Researcher: The target is an acyl carrier protein from Streptomycetaceae, with the sequence MTAVPSPALPDVAQTVTARWMAVLQQDEELEDYTFFELGGTSIAASQLILQLGRDFGQRIPLTALTNHPTLRQFRDHLVQIVTR

The starting nanobody, numbered sequentially rather than by an antibody scheme, is EVQLVESGGGLVQAGDSLRLSCTASGRDLRHGNVAWFRQAPGKEREFVSVINMRNGNIDYADSVRGRFSISADSAKNTVYLQMNSLKPEDTAVYYCAVSFSGRNLPLSAPENFFHWGQGTQVTVSS

Modelled complex:
């Protein structure tokens, strides 16, 4: 059953942003700062990846974050890999 | 990457005034919480003052309230600490720090700041 492939895009981006901001305890998106510039640690990075993996029902590699380290980059990348 | 450079430390006598500066490069401070901390020999790093650059809210440690004043010049990407009525107990290395995280984090705790300057020594003789 095609469970609505197109309508997932806004929900994916919103979920990524919400999890990112919660893990970093941000009150402002700051889309072009890296996860690590905003105080992210290896533990926080692992937490973020595991939470998103559960949210989307698929394994997300840590390299998705380390290769795309700003919110804008990471969010755009996850939209692509989750909705493919 | 943001970098912070403190300046203005020195040796002064009790009762004197001194103004510290913290200038940032790499990132605009306008999205940050910028704080001064200090550390005397053998002591833990102690909160002095913080300014929220987005809304201008300011706080001070009780030990410096009324004597120290924090301010900012956003055009120069610089935060200042005016220190009046200095006491020997104010002797410490003074550090500038910035955090671009803010919501629900105690800004008096050094562990909530992720970018630090090298520090500037302030020595107050009696």
């Amino acid at each position: 059953m095609t469970a609505v492939p197109s309508p997932a895009l806004p929900d994916v981006a919103q979920t990524v942003t919400a999890r990112w901001m919660a893990v970093l305890q941000q009150d402002e998106e700051l889309e072009d700062y890296t996860f690590f510039e905003l105080g992210g640690t290896s533990i926080a990075a692992s937490q973020l990846i595991l939470q998103l993996g559960r949210d989307f029902g698929q394994r997300i590699p840590l390299t998705a974050l380390t290769n795309h380290p700003t919110l804008r980059q990471f969010r755009d990348h996850l939209v692509q890999i989750v909705t493919r | 990457e943001v970098q912070l450079v403190e300046s203005g430390g020195g040796l002064v006598q009790a009762g004197d005034s001194l103004r510290l500066s913290c200038t940032a490069s790499g990132r605009d401070l306008r999205h940050g919480n910028v704080a001064w901390f200090r550390q005397a020999p053998g002591k833990e790093r102690e909160f002095v003052s913080v300014i929220n650059m987005r809304n201008g809210n300011i706080d001070y440690a009780d030990s410096v309230r009324g004597r120290f004043s924090i301010s900012a010049d956003s055009a120069k990407n610089t935060v200042y600490l005016q220190m009046n009525s200095l006491k020997p107990e104010d002797t410490a290395v003074y550090y500038c720090a910035v955090s671009f995280s803010g919501r629900n984090l105690p800004l008096s705790a050094p562990e909530n700041f992720f970018h630090w300057g090298q520090g500037t020594q302030v020595t107050v003789s009696s």

What is the site like?

Modeller: It takes in the target's helical L24, E37 and L38, with loop residues Q25 to E28, L30, D32, Y33 and G39 to T41, mixing acidic and hydrophobic surface. The binder's R27 and R54 meet the acids, while its CDR3 lies against the target's Q25, Y33 and E37 to G39. All structures and binding effects here are computed predictions, with no experimental measurements behind them. The starting design is our first template.

Researcher: What does S101H, in CDR3, do?

Modeller: It is expected to hurt. The binder's serine hydrogen-bonds to the backbone of target L38, whereas histidine gives no reliable pose. The ring may be too bulky so near that backbone.

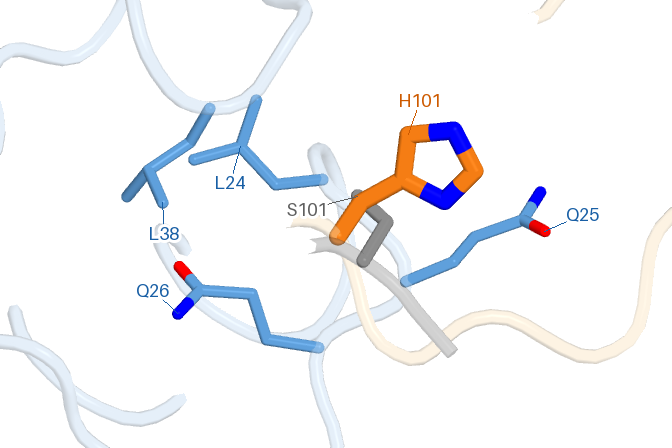
S101H beside target L24, Q25, Q26 and L38, with the old side chain gray, the new one orange and target residues blue. The close-ups each come from a single predicted structure, whose polar contacts are dashed; the description keeps to bonds found in a majority of the models.

Researcher: And D28V, in CDR1?

Modeller: Predicted binding is reduced. The binder's aspartate only grazes target Y33, and the valine design cannot be placed with confidence. So faint a contact does not explain the loss.

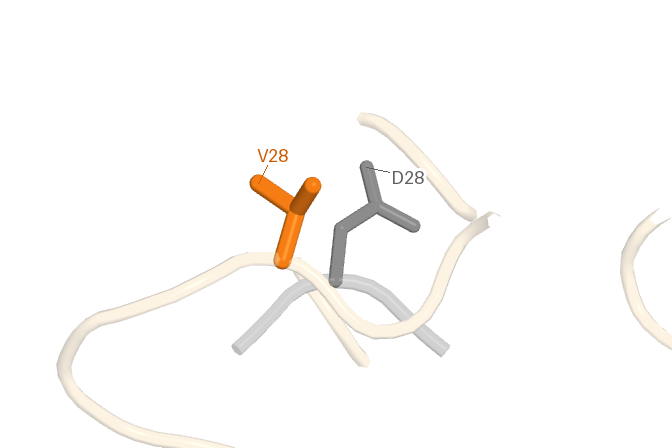
D28V, with no target residue near enough to draw.

Researcher: How does its neighbour fare with R27Y?

Modeller: That is a predicted loss. The binder's arginine forms a salt bridge with target E37, rests against Y33 and hydrogen-bonds to the backbone of D32. Tyrosine's placement is uncertain, but its missing positive charge is a likely cause.

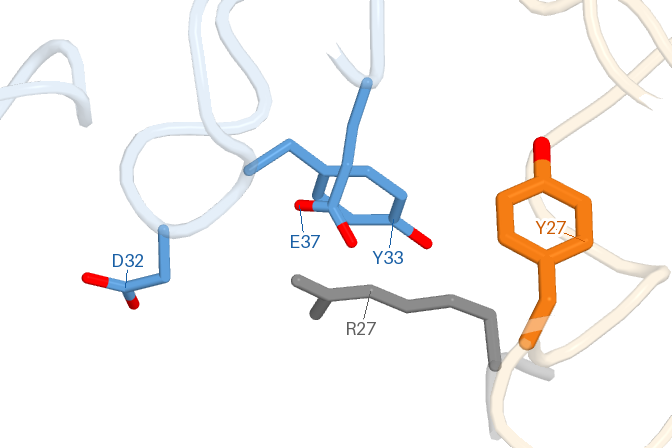
R27Y laid onto the earlier pose, with target D32, Y33 and E37.

Researcher: What about F114P, late in CDR3?

Modeller: This design is expected to be a weaker binder. The phenylalanine lies against target G39, and no trustworthy pose emerges with proline, which may offer too little surface or constrain the loop awkwardly.

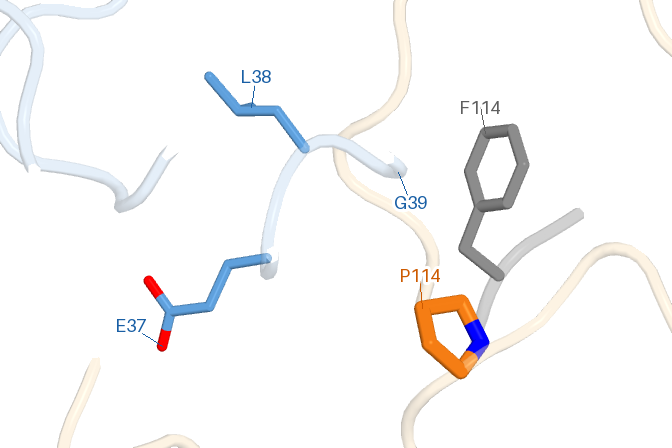
F114P near target E37, L38 and G39.

Researcher: Suppose F100Y and F114I come together.

Modeller: The pair is expected to enhance affinity, and becomes the template. Binder Y100 keeps the phenylalanine's contact with target Y33, and adds packing against L38 and a backbone hydrogen bond to Q26. Binder I114 leaves target G39 and just brushes F36. Elsewhere, binder S101 and H115 lose their bonds to the target backbone, and L105 leaves target Q25. CDR3 seems to resettle, and this design cannot divide the credit between the replacements.

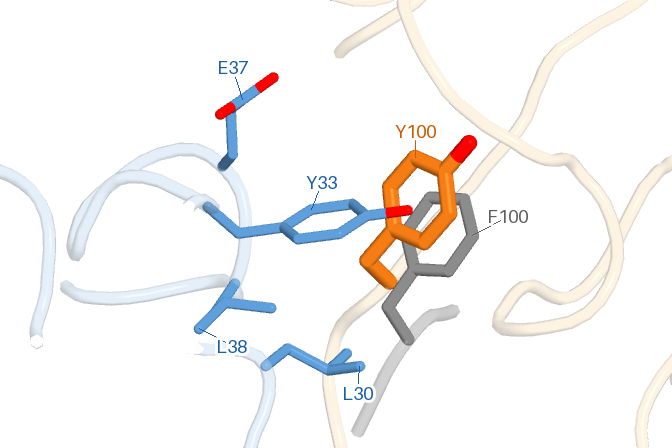
F100Y with target L30, Y33, E37 and L38.

Researcher: What happens with Y100N?

Modeller: A large loss is predicted, with no dependable pose. Asparagine is small and polar, so it probably cannot cover target Y33 and L38 as the ring does.

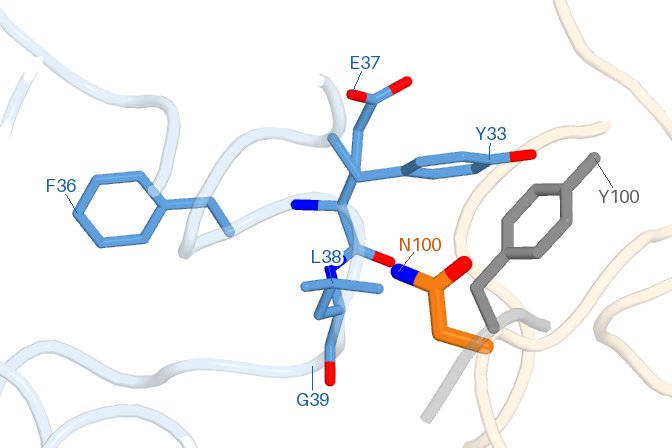
Y100N laid onto the earlier pose, with target Y33 and F36 to G39.

Researcher: And Y100W together with R27S?

Modeller: They are expected to hurt badly. The binder's R27 and Y100 both lean on target Y33, and without them the pose is unresolved. Serine cannot form the salt bridge to target E37, which might be enough by itself, so tryptophan cannot be judged separately.

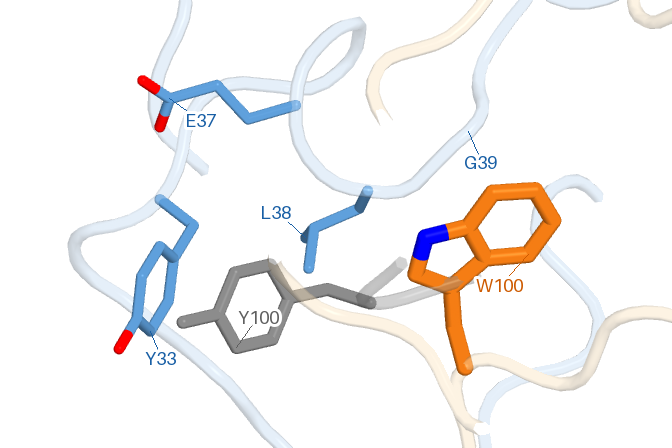
Y100W near target Y33, E37, L38 and G39.

Researcher: What of R27M alone?

Modeller: Predicted binding is sharply reduced, and the placement is again uncertain. Methionine is long and flexible like arginine but uncharged, which suggests that length cannot substitute for pairing with target E37.

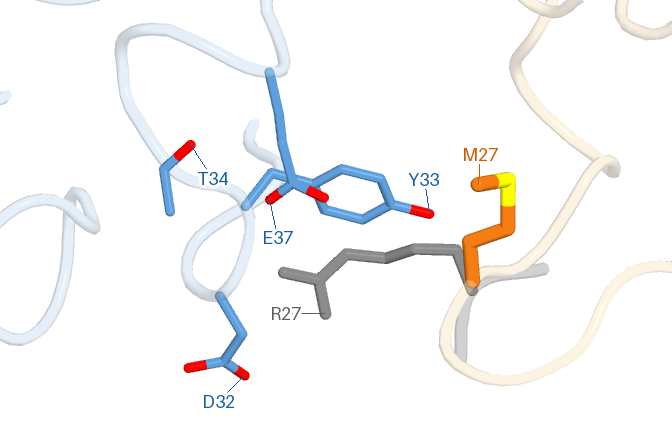
R27M laid onto the earlier pose, with target D32, Y33, T34 and E37.

Researcher: Back in CDR3, what does G102H do?

Modeller: It brings a predicted gain and is carried forward. Glycine only skims target L24, Q25, Q26 and L38. Histidine lies along target Q26, D27 and E28, making a backbone hydrogen bond to Q26 and bonding to the backbone of D27. A polar ring plausibly fills unused space against this polar loop. Binder I114 and H115 also settle against target E37, with H115 hydrogen-bonding to it, although binder Y100 loses touch with target L38.

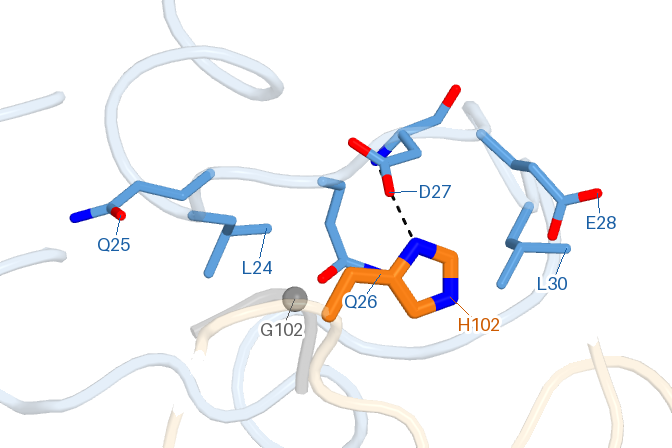
G102H with target L24 to E28 and L30.

Researcher: How about Y100E?

Modeller: It is expected to reduce affinity greatly. The tyrosine stays against target Y33, while glutamate yields no convincing pose. It removes the ring and brings negative charge to an acidic site, and either could be costly.

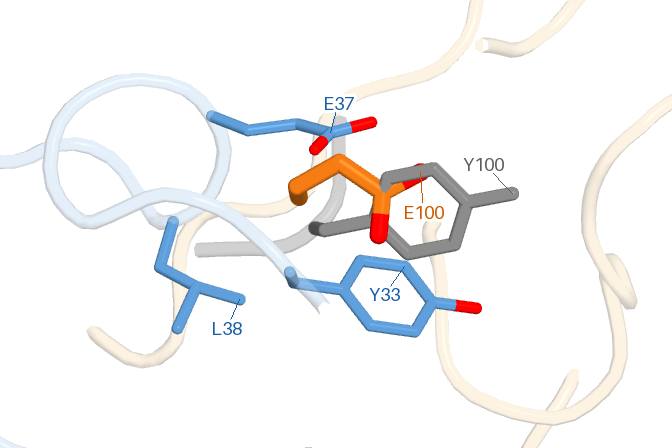
Y100E laid onto the earlier pose, with target Y33, E37 and L38.

Researcher: And S101A?

Modeller: Predicted binding is improved, so alanine joins the template. Both side chains make only glancing contact with target Q26, L38 and G39, alanine also with E37, and binder R103 now packs against target G39. Serine's hydrogen bond is already gone in this template, so its hydroxyl may be dispensable. Together with the histidine result, this suggests a position suited to small residues.

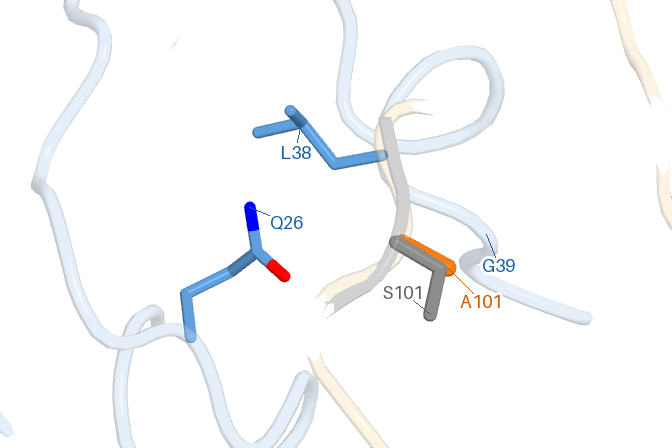
S101A near target Q26, L38 and G39.

Researcher: What if I114F restores the starting residue?

Modeller: The reversal is expected to hurt. Isoleucine sits against target E37, whereas phenylalanine returns to G39. This isolates a preference for isoleucine in the present template, perhaps because its compact branched shape fits better beside the glutamate.

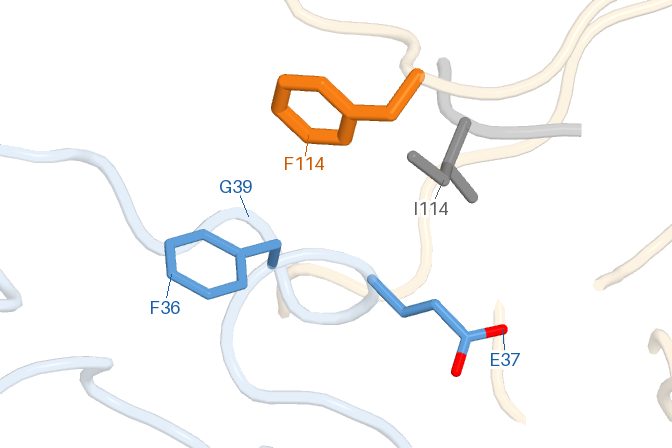
I114F with target F36, E37 and G39.

Researcher: What does the binder's D28E do?

Modeller: It is expected to help, and updates the template. Old and new residues alike scarcely reach target Y33, so the contacts leave the gain unexplained.

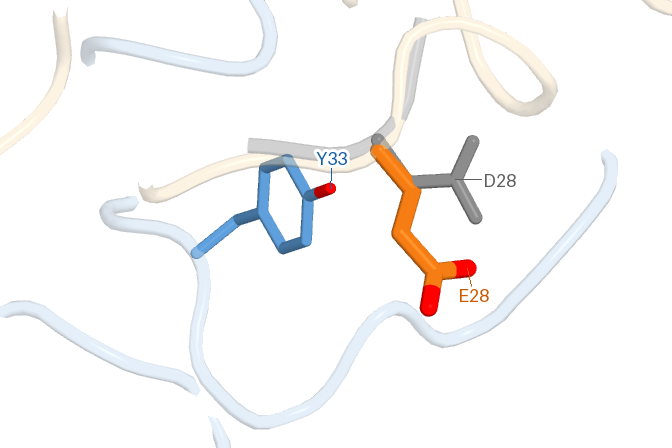
D28E near target Y33.

Researcher: How do R27M and Y100L fare together?

Modeller: That design is expected to be a much weaker binder. Methionine keeps the contact with target Y33 but loses the salt bridge to E37. Leucine retains the contacts with target Q26 and Y33 and adds E37 and L38, while binder E28 gains a backbone hydrogen bond to target Y33. These additions do not compensate. R27M alone is a large predicted loss in an earlier template, so leucine need not be at fault.

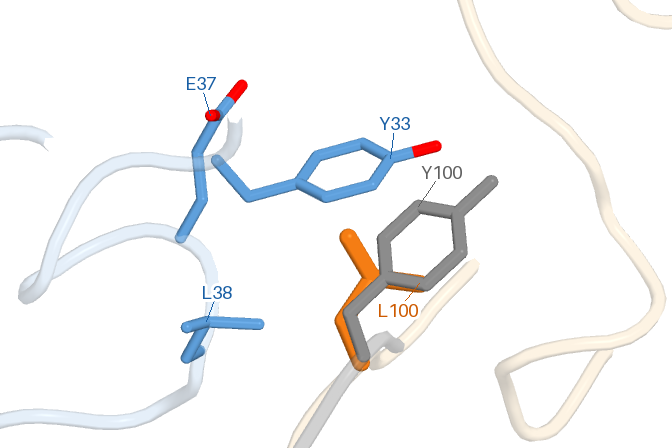
Y100L with target Y33, E37 and L38.

Researcher: In CDR2, what about R54G?

Modeller: Predicted binding is heavily reduced. The arginine forms a salt bridge with target D27, and glycine makes no lasting contact. Binder H102 also leaves target E28 and trades its bond to the D27 backbone for another to that residue. The arginine probably anchors this acidic loop and helps the histidine sit along it.

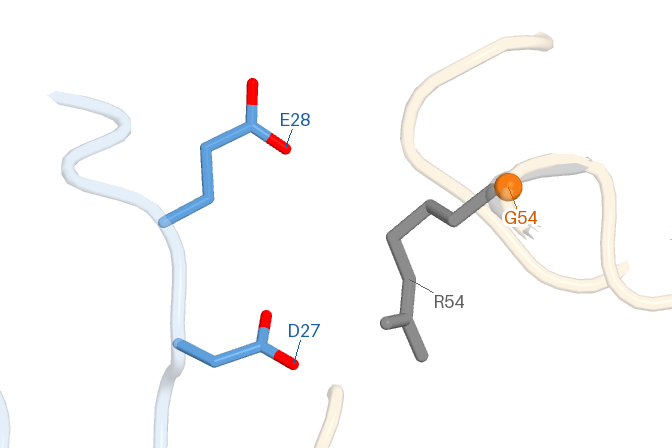
R54G with target D27 and E28.

Researcher: And R27K?

Modeller: It is a predicted loss, although lysine keeps both the packing against target Y33 and the salt bridge to E37. The contacts do not show why. Arginine's flat guanidinium group may suit the aromatic ring and the carboxylate better than lysine's amine.

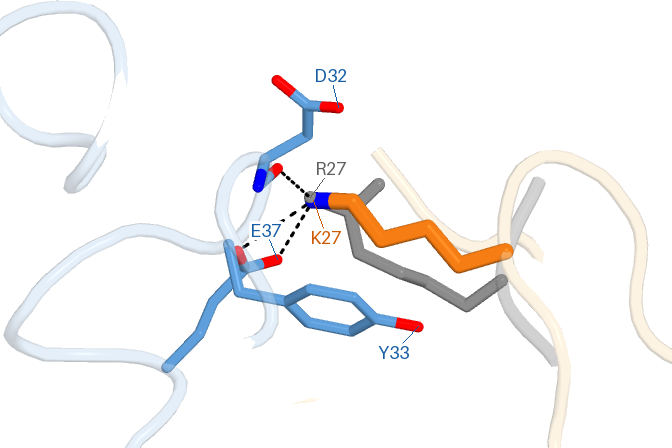
R27K with target D32, Y33 and E37.

Researcher: Which design comes out best overall?

Modeller: The template carrying D28E, F100Y, S101A, G102H and F114I. It is expected to be a much stronger binder than the start, and its interface is modelled with confidence. Its sequence is EVQLVESGGGLVQAGDSLRLSCTASGRELRHGNVAWFRQAPGKEREFVSVINMRNGNIDYADSVRGRFSISADSAKNTVYLQMNSLKPEDTAVYYCAVSYAHRNLPLSAPENFIHWGQGTQVTVSS

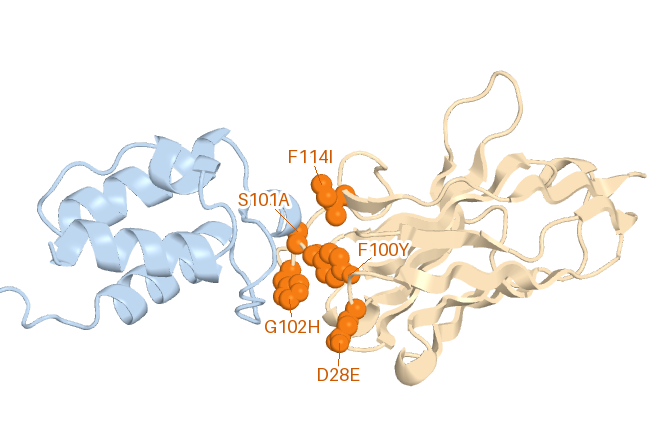
The final complex, with the target pale blue, the binder pale orange and side chains that differ from the start as orange spheres.

Researcher: So what does this target want from a binder?

Modeller: The predictions favor arginines at binder positions 27 and 54, paired with target E37 and D27. They favor a ring at 100 against target Y33, tyrosine in the best design, then a small alanine at 101 and histidine at 102 along target Q26 to E28. Isoleucine suits 114, beside target E37, and glutamate is preferred at binder position 28 for unclear reasons. The binder's H31, R103 and H115 complete the interface, at target E28 and L30, Q25 and G39, and E37 respectively, though none is varied here. The predictions argue against losing either arginine, even to lysine at 27, and against asparagine or glutamate at 100, histidine at 101, valine at 28, and proline or phenylalanine at 114.